# Residue replacements in a minibinder against C-reactive protein

The target is C-reactive protein from Mesocricetus auratus.

Target sequence: QKDMSKTAFVFPKESANSYVSLEAQSKKTLKAFTVCLHIFTELSTTRSFSIFSYATKNSPNEILIFWSKDRGYAFGVGGPEVLFKASEIPEVPTHICASWESATGIAELWVDGKPKVRKILQKGYTVGTDASIILGQEQDSYGGGFDANQSLVGDIGDVNMWDIVLSPEQINTVCVGGTLDPSVLNWQALKYKVQGDVFIKPQLWP

Starting binder: DDDEDDEGLTKKERKRKKLVAQFKRQLDFMRKAGFSKEAQEDLGRRFAEVYPDDIELVAELRAAALQ

The predicted pose of the binder on its target:
């Protein structure tokens, strides 16, 4: 509903009460997806936190992108998760894309346009819909169950989601600011609600 | 440069080096993928605006674009 181009959500401090809820454009279940975003935070060497939380009523961690201190990026689908090892998220704006495909179970994570080693989880699974999609918090229940010790402090923007696995060329096109009409979440036509102490400010990345 | 070989100096230089490396990688991708010269120049402008008063960043971005 709003064109968020060139802006970001700012989470200024640790909180259990601050988040952004996003409304998906599509109510269809998913046999594939890609989520891309920019994140800028200084938390990665301090503690764990949620990057992207997509819950359904029976599956609070239906899709989860989570930073796990001392381990790396945890990427969950339908509950189970895989780990993409990293020692830190650099303290500069960072672009992340995570994708998953039901037919093979292949999960991918791309950081600043460069891929991590592929993992496999949940082959044959179908991601549910009527999701509660939240930035800034990890959901332990549908639309809730927040823990301040897992909350984001920093900036997040360019949150886009497709119902396909983007190719390497498509990932890099998005990474350089190119347009690839997102089908699930579209930063240029975003439906969102803010709760708590969250601000919208100009983005701090190219 | 404000600082010597101590921590403050290396932090500023590290951030600049990461930004320049990211620019080189993205520019290389654009050239291989056939993006227009105008799009390539816009990428350079967008990167320079991250730290608009950093003269060394601008110089390093310009040098990278000439390669």
């Amino acid at each position: 509903q709003k064109d968020m181009s060139k802006t970001a959500f700012v989470f200024p401090k640790e909180s259990a009460n601050s988040y952004v809820s996003l409304e998906a454009q599509s109510k269809k279940t998913l046999k594939a997806f890609t989520v891309c975003l920019h994140i800028f935070t200084e938390l990665s060497t301090t503690r764990s936190f949620s990057i992207f939380s997509y819950a359904t009523k029976n599956s609070p961690n239906e899709i989860l992108i989570f930073w796990s201190k001392d381990r790396g990026y945890a990427f969950g689908v339908g509950g189970p998760e895989v780990l993409f090892k990293a020692s830190e998220i650099p303290e500069v704006p960072t672009h992340i894309c995570a994708s998953w495909e039901s037919a093979t179970g292949i999960a991918e994570l791309w950081v600043d346009g460069k891929p991590k080693v592929r993992k496999i989880l949940q082959k044959g699974y179908t991601v549910g819909t009527d999701a509660s999609i939240i930035l800034g918090q990890e959901q332990d229940s549908y639309g809730g169950g927040f823990d301040a010790n897992q909350s984001l402090v920093g900036d997040i923007g360019d949150v886009n989601m497709w119902d396909i696995v983007l190719s390497p060329e498509q990932i890099n096109t998005v990474c350089v600011g190119g347009t690839l009409d997102p089908s699930v979440l579209n930063w240029q036509a975003l439906k969102y609600k803010v709760q708590g102490d969250v601000f919208i400010k100009p983005q701090l990345w190219p | 440069d404000d600082d010597e070989d101590d921590e403050g100096l290396t932090k500023k230089e590290r951030k600049r080096k990461k930004l320049v490396a990211q620019f080189k990688r993205q520019l290389d991708f654009m050239r291989k993928a056939g993006f227009s010269k105008e799009a390539q120049e816009d990428l350079g402008r967008r990167f320079a605006e991250v730290y608009p008063d950093d003269i060394e960043l601008v110089a390093e971005l310009r040098a990278a674009a000439l390669q």

All structures and binding effects here are computed, and only experiments could confirm them.

## p.Lys18Val + p.Phe29His + p.Ala33Lys

In binder helix 1, Phe29 rests against target Glu169, Asn172, Thr173 and Val176, while Lys18 grazes target Glu88 and Pro90, and Ala33 grazes Glu169. How does this variant compare with the start, the initial reference?

Result: It is far less likely to bind, by the model, and cannot be placed reliably. Losing the well-packed phenyl ring is a plausible cause, though not isolated.

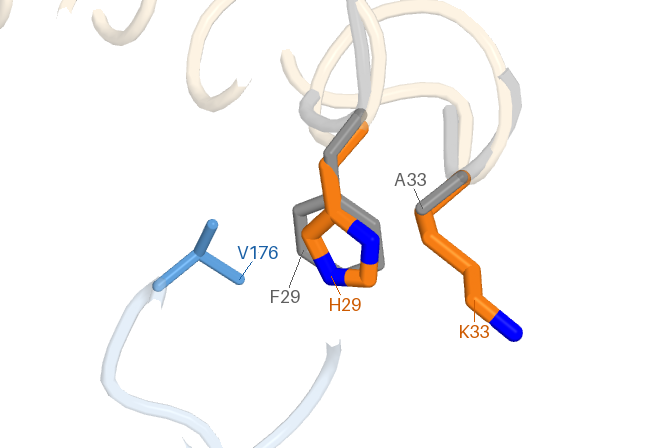
Binder p.Phe29His + p.Ala33Lys near target Val176, with the reference overlaid on the variant (old side chains gray, new orange, target residues blue). Each close-up shows one of several predicted models, with close polar atoms joined by dashes; the text counts only contacts that most of the models share.

## p.Lys15Ile + p.Arg25Phe + p.Phe35Tyr

In binder helix 1, Lys15 touches target Val92, and Arg25 lies against target Gly113 and Lys114, hydrogen-bonding to Asn172 and the Gly113 backbone. Loop residue Phe35 meets target Val176. What follows from replacing them?

Result: The modelled interaction gets stronger, and this variant becomes the reference. All three keep their packing partners, although Phe25 loses the hydrogen bonds. Removing positive charge beside target Lys114 may help.

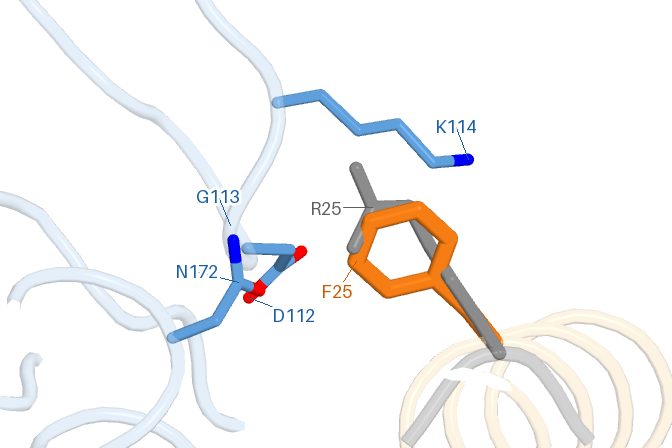
Binder p.Arg25Phe with target Asp112, Gly113, Lys114 and Asn172.

## p.Arg46Met + p.Phe47Tyr

Both binder residues sit in helix 2 against target Pro206, and Arg46 also hydrogen-bonds to the target Val176 backbone. How do methionine and tyrosine fare?

Result: They come out far behind in the prediction, with no dependable binding geometry. Methionine cannot supply arginine's hydrogen bond, which may explain the loss.

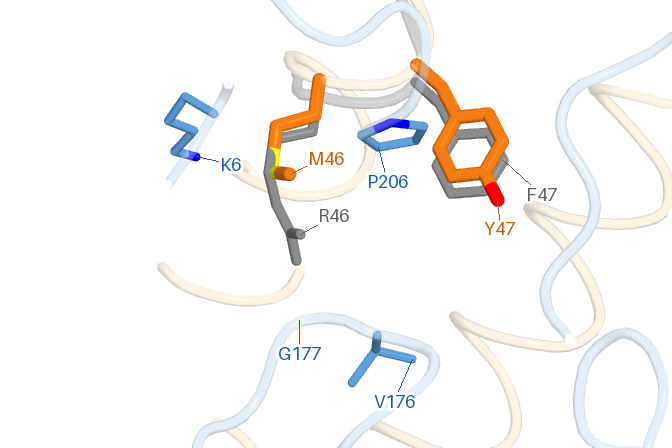
Binder p.Arg46Met + p.Phe47Tyr with target Lys6, Val176, Gly177 and Pro206.

## p.Arg31Lys + p.Phe47Tyr + p.Asp54Leu + p.Arg62Glu

Binder Phe47 touches target Pro206, whereas Arg31 (helix 1), Asp54 and Arg62 (helix 3) make no lasting contact. What do these replacements do?

Result: The predicted effect is slightly positive, and all four enter the reference. Binder Tyr47 keeps Pro206, and Tyr51 joins it there, while Lys18 loosens from target Val92, and Met30 and Tyr35 from Val176. No single replacement can be credited, but tolerance of Tyr47 points to Met46 as the previous variant's problem.

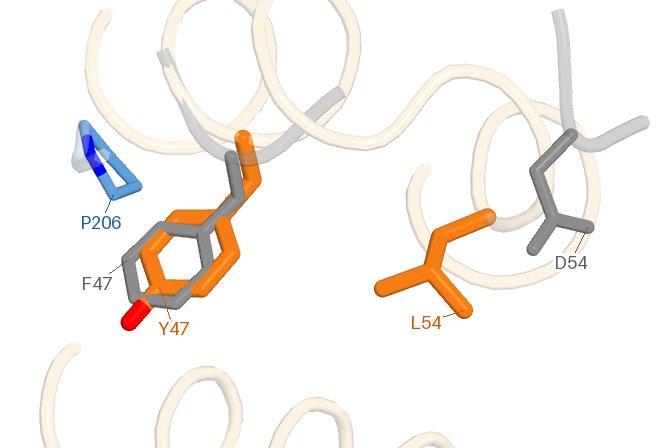
Binder p.Phe47Tyr + p.Asp54Leu with target Pro206.

## p.Phe29Glu + p.Tyr35Thr + p.Arg46Met + p.Val50Tyr

Binder Phe29 covers the target's Glu169–Val176 helix, which Tyr35 only brushes. In helix 2, Arg46 holds target Val176 and Pro206, and Val50 touches Trp205. Does changing both regions help or hurt?

Result: It is expected to reduce affinity greatly, and no credible complex emerges. Glutamate probably brings like charge toward target Glu169, while the arginine hydrogen bond is forfeited again.

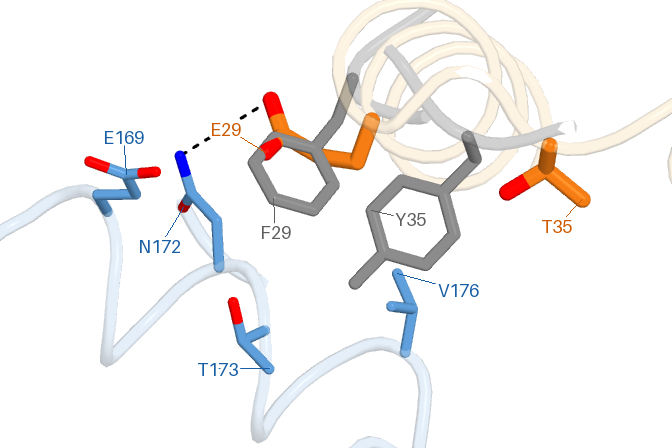
Binder p.Phe29Glu + p.Tyr35Thr with target Glu169, Asn172, Thr173 and Val176.

## p.Val20Leu + p.Leu61Glu

Neither binder Val20 (helix 1) nor Leu61 (helix 3) consistently touches the target. What happens when they change?

Result: The variant comes out slightly ahead in the prediction and becomes the reference. Both positions stay off the interface, but binder Gln22 gains a hydrogen bond to target Asp112. The effect is presumably indirect, perhaps through leucine's greater preference for helices.

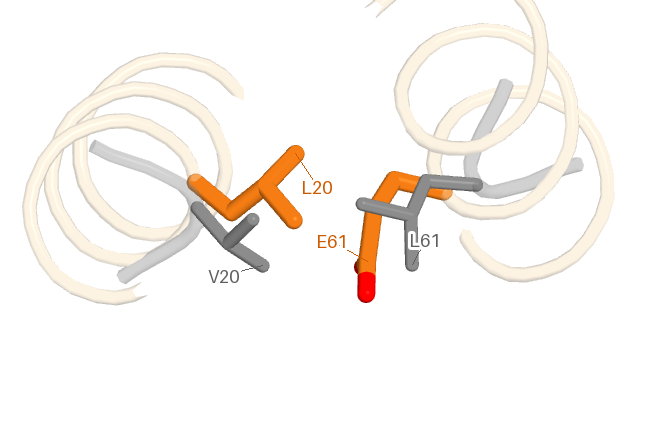
Binder p.Val20Leu + p.Leu61Glu, with no target residue near enough to draw.

## p.Ile15Val + p.Gln22Ile + p.Met30Leu + p.Tyr51Phe

In binder helix 1, Ile15 touches target Val92, Met30 skims Val176, and Gln22 hydrogen-bonds to Asp112 and the Pro93 backbone. Binder loop residue Tyr51 meets target Pro206 and bonds to the Leu204 backbone. How do nonpolar replacements compare?

Result: Predicted binding is about unchanged, so the reference stays. The hydrogen bonds go, but packing persists. New contacts may compensate: binder Phe51 reaches target Pro93, Val50 reaches Leu204, and Asp1 forms a salt bridge with Lys114.

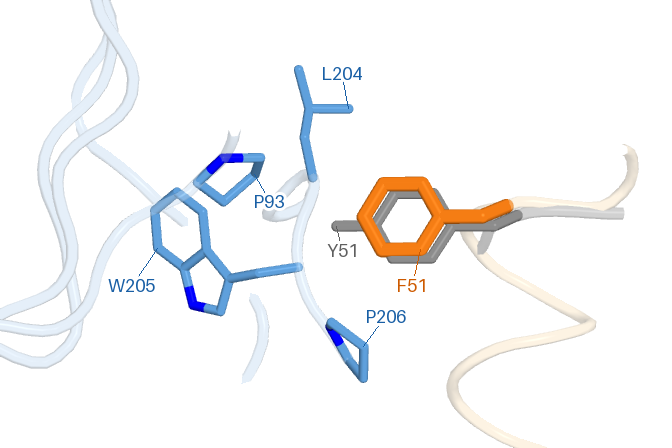
Binder p.Tyr51Phe with target Pro93, Leu204, Trp205 and Pro206.

## p.Phe29Asn + p.Arg46Ile

Binder Phe29 and Arg46 both engage target Val176, through packing and a backbone hydrogen bond respectively. What is the effect of a small amide and a branched hydrocarbon?

Result: The modelled interaction gets much weaker, leaving the binder's placement uncertain. Asparagine likely covers too little of the target helix, and isoleucine's side chain cannot hydrogen-bond.

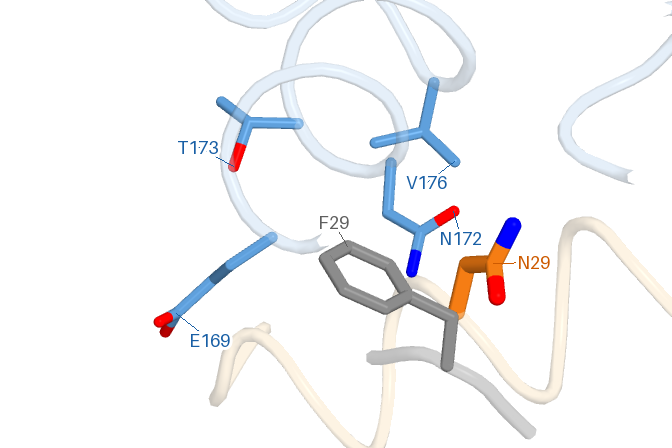
Binder p.Phe29Asn with target Glu169, Asn172, Thr173 and Val176.

## p.Gln22Lys + p.Phe29Tyr + p.Tyr47Val + p.Tyr51Val

Binder Gln22 bonds to target Pro93 and Asp112, Phe29 lies on the target helix, and both tyrosines contact target Pro206. Where does this variant land?

Result: It comes out far behind in the prediction, without a trustworthy arrangement. Shrinking both rings may strip packing from Pro206, although the other replacements could contribute.

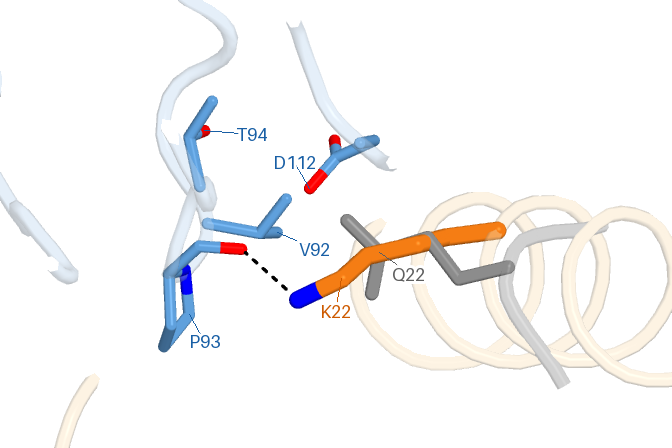
Binder p.Gln22Lys with target Val92, Pro93, Thr94 and Asp112.

## p.Leu19Phe + p.Gln22Gly + p.Arg46Gly + p.Val50Tyr

Binder Leu19 (helix 1) touches target Val92, and Val50 touches Trp205 and Pro206. Binder Gln22 bonds to target Pro93 and Asp112, and Arg46 to Val176. What do rings and glycines do here?

Result: The predicted effect is strongly negative, and the complex is poorly defined. Glycines remove the hydrogen-bonding side chains and may destabilize both helices; the rings might also crowd the interface.

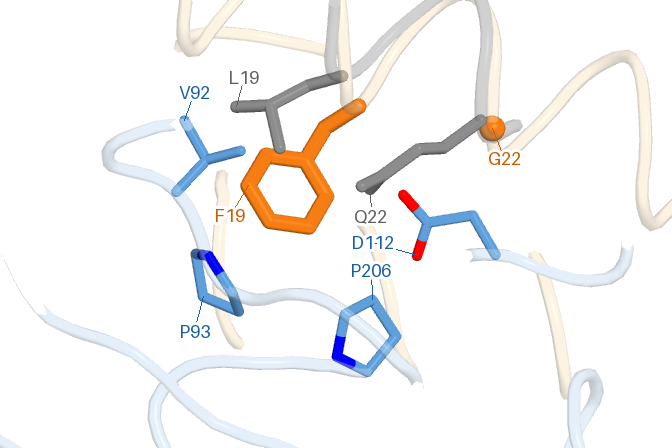
Binder p.Leu19Phe + p.Gln22Gly with target Val92, Pro93, Asp112 and Pro206.

## p.Arg46Leu + p.Tyr51Ser

Binder Arg46 and Tyr51 press against target Pro206 and bond to the backbones of Val176 and Leu204, respectively. How do leucine and serine compare?

Result: The variant is much less likely to bind, by the model, and its contacts cannot be assigned. Every variant lacking Arg46 shares this outcome, suggesting an anchoring role, though none changes it alone.

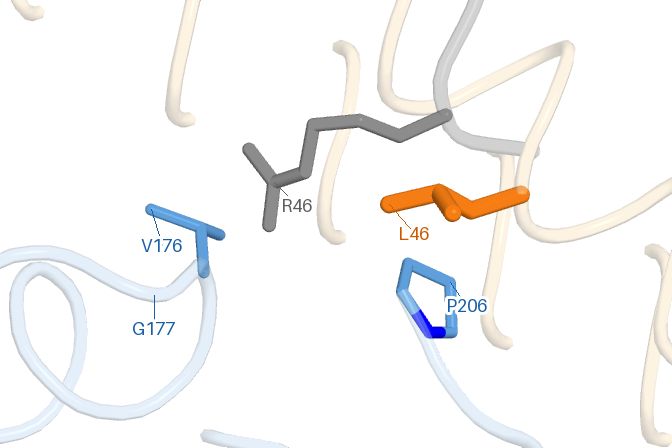
Binder p.Arg46Leu with target Val176, Gly177 and Pro206.

## p.Gln22Arg + p.Phe25Arg + p.Gln26Asp

Along binder helix 1, Gln22 bonds to target Pro93 and Asp112, Phe25 covers Gly113 and Lys114, and Gln26 touches Val176. What happens when these binder positions become charged?

Result: The modelled interaction gets far weaker. This is despite new salt bridges, including binder Arg22 with target Asp112, and bonds from Arg25 to the Asp112 and Gly113 backbones. Repulsion between Arg25 and target Lys114, and the cost of placing Asp26 against nonpolar Val176, may outweigh them.

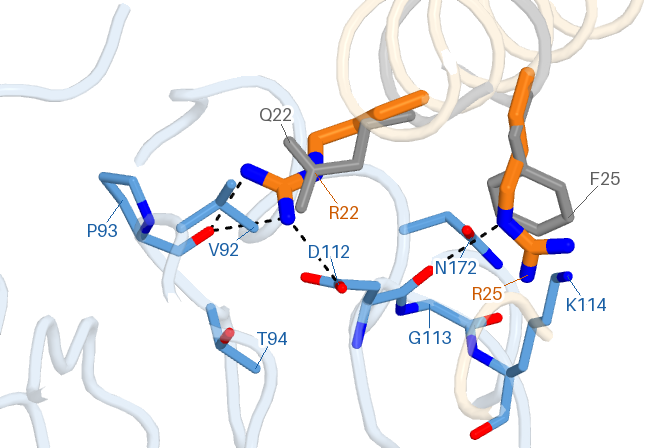
Binder p.Gln22Arg + p.Phe25Arg with target residues including Pro93, Asp112, Gly113 and Lys114.

## p.Leu19Arg + p.Phe25Arg + p.Tyr51Asn

Binder Leu19 meets target Val92, Phe25 meets Gly113 and Lys114, and Tyr51 meets Leu204 and Pro206. How do more polar side chains fare?

Result: They are expected to reduce affinity. Binder Arg19 retains Val92 and Arg25 bonds to the target backbone, but Asn51 disengages and Phe29 loses target Glu169. Lost aromatic packing is a reasonable explanation.

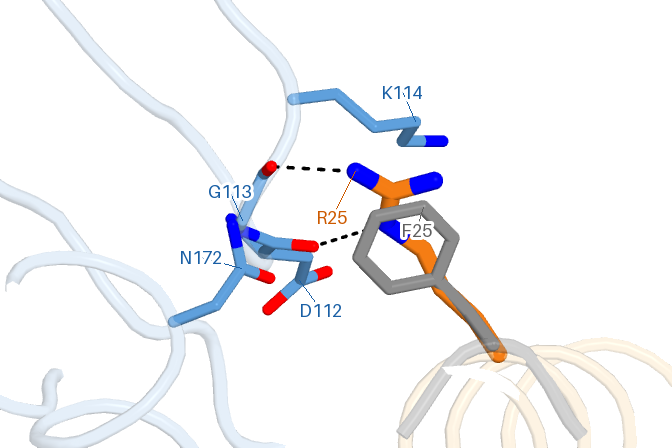
Binder p.Phe25Arg with target Asp112, Gly113, Lys114 and Asn172.

## p.Phe25Arg + p.Gln26Arg + p.Leu27Met + p.Tyr35Phe

Binder Phe25 rests on target Gly113 and Lys114, and Gln26 on Val176. Binder Tyr35 brushes target Thr173 and Val176, while Leu27 (helix 1) has no regular partner. Which way does this combination go?

Result: The predicted effect is negative. Binder Arg26 forms a salt bridge with target Asp112, Arg25 bonds to the target backbone, and Phe35 settles against Val176. These gains do not explain the decline; arginine beside target Lys114 may again be costly.

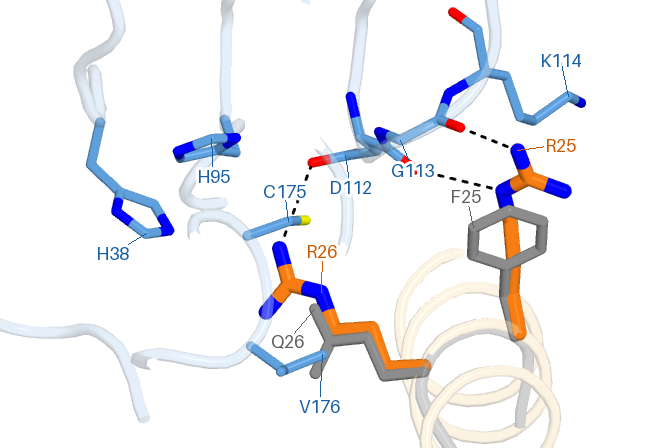
Binder p.Phe25Arg + p.Gln26Arg with target residues including Asp112, Lys114, Cys175 and Val176.

## p.Gln22Ile + p.Phe25Arg + p.Tyr47Trp + p.Pro52Lys

Binder Gln22 and Phe25 engage the target's Asp112–Lys114 loop, Tyr47 touches target Pro206, and Pro52 (helix 3) makes no persistent contact. What does replacing them do?

Result: The variant comes out behind in the prediction. Binder Trp47 keeps Pro206, Ile22 touches Asp112 without hydrogen bonds, and Arg25 brings like charge near target Lys114. Since Ile22 is tolerated in an earlier variant, Arg25 is the likelier cause of those two.

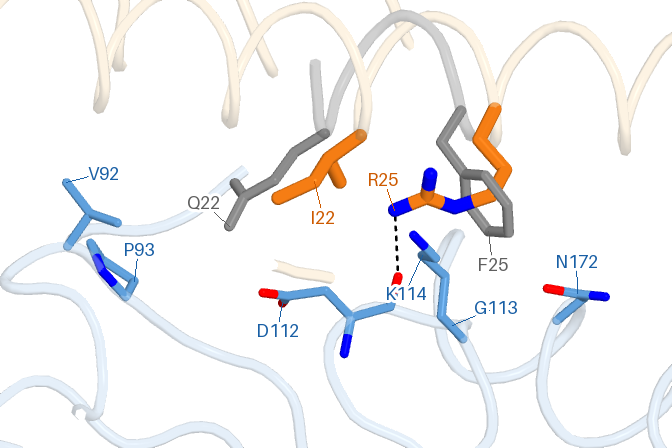
Binder p.Gln22Ile + p.Phe25Arg with target residues including Pro93, Asp112 and Lys114.

## p.Gln22His + p.Gln26Met

Binder Gln22 hydrogen-bonds to target Pro93 and Asp112, while Gln26 leans on Val176. How do histidine and methionine perform?

Result: The modelled interaction gets weaker. Packing on Asp112 and Val176 remains, but His22 makes neither hydrogen bond. That loss may matter here, although the tolerated Ile22 variant suggests it can be offset, and Met26 may share responsibility.

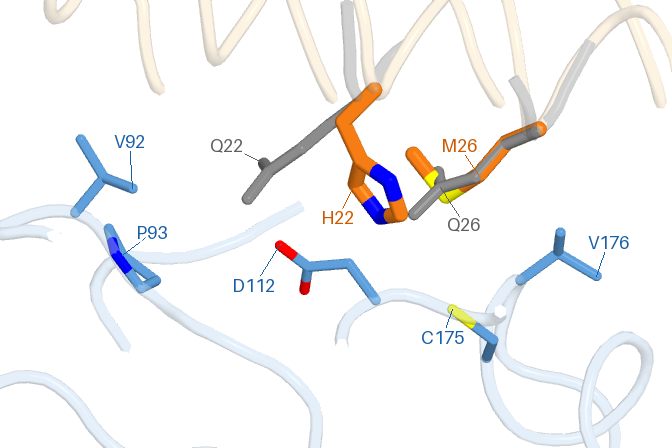
Binder p.Gln22His + p.Gln26Met with target Val92, Pro93, Asp112, Cys175 and Val176.

## What the predictions favor

The best design is the reference established by p.Val20Leu + p.Leu61Glu. It comes out far ahead of the start in the prediction, with a confidently modelled interface.

Final binder: DDDEDDEGLTKKERIRKKLLAQFKFQLDFMKKAGYSKEAQEDLGRRYAEVYPDLIELVAEEEAAALQ

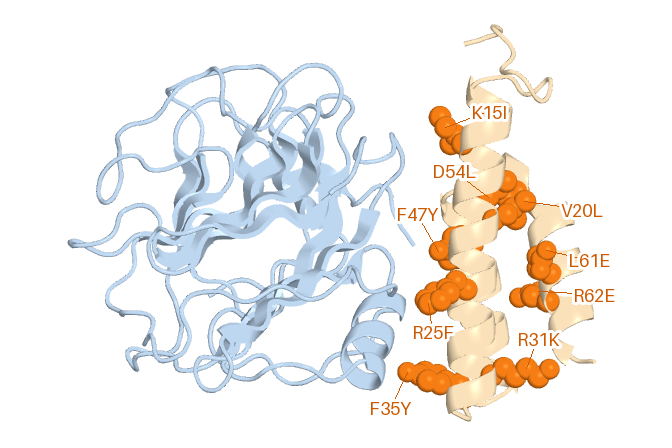
The whole final complex, with the target pale blue, the binder pale orange and side chains differing from the start as orange spheres.

On binder helix 1, the predictions favor Phe29 against the target's Glu169–Val176 helix, an uncharged ring at 25 over Gly113 and Lys114, and nonpolar residues at 15 and 19 against Val92. Glutamine suits binder position 22, bonding to target Pro93 and Asp112, and position 26, beside Val176.

From helix 2 and the following loop, they favor Arg46 bonded to the target Val176 backbone, aromatic residues at 47 and 51 against Pro206, and Val50 beside Trp205.

Because the replacements come in groups, these preferences are inferences. The predictions argue against replacing binder Phe29 or Arg46, shrinking the rings near target Pro206, or placing arginine at binder position 25, even when the variant gains salt bridges.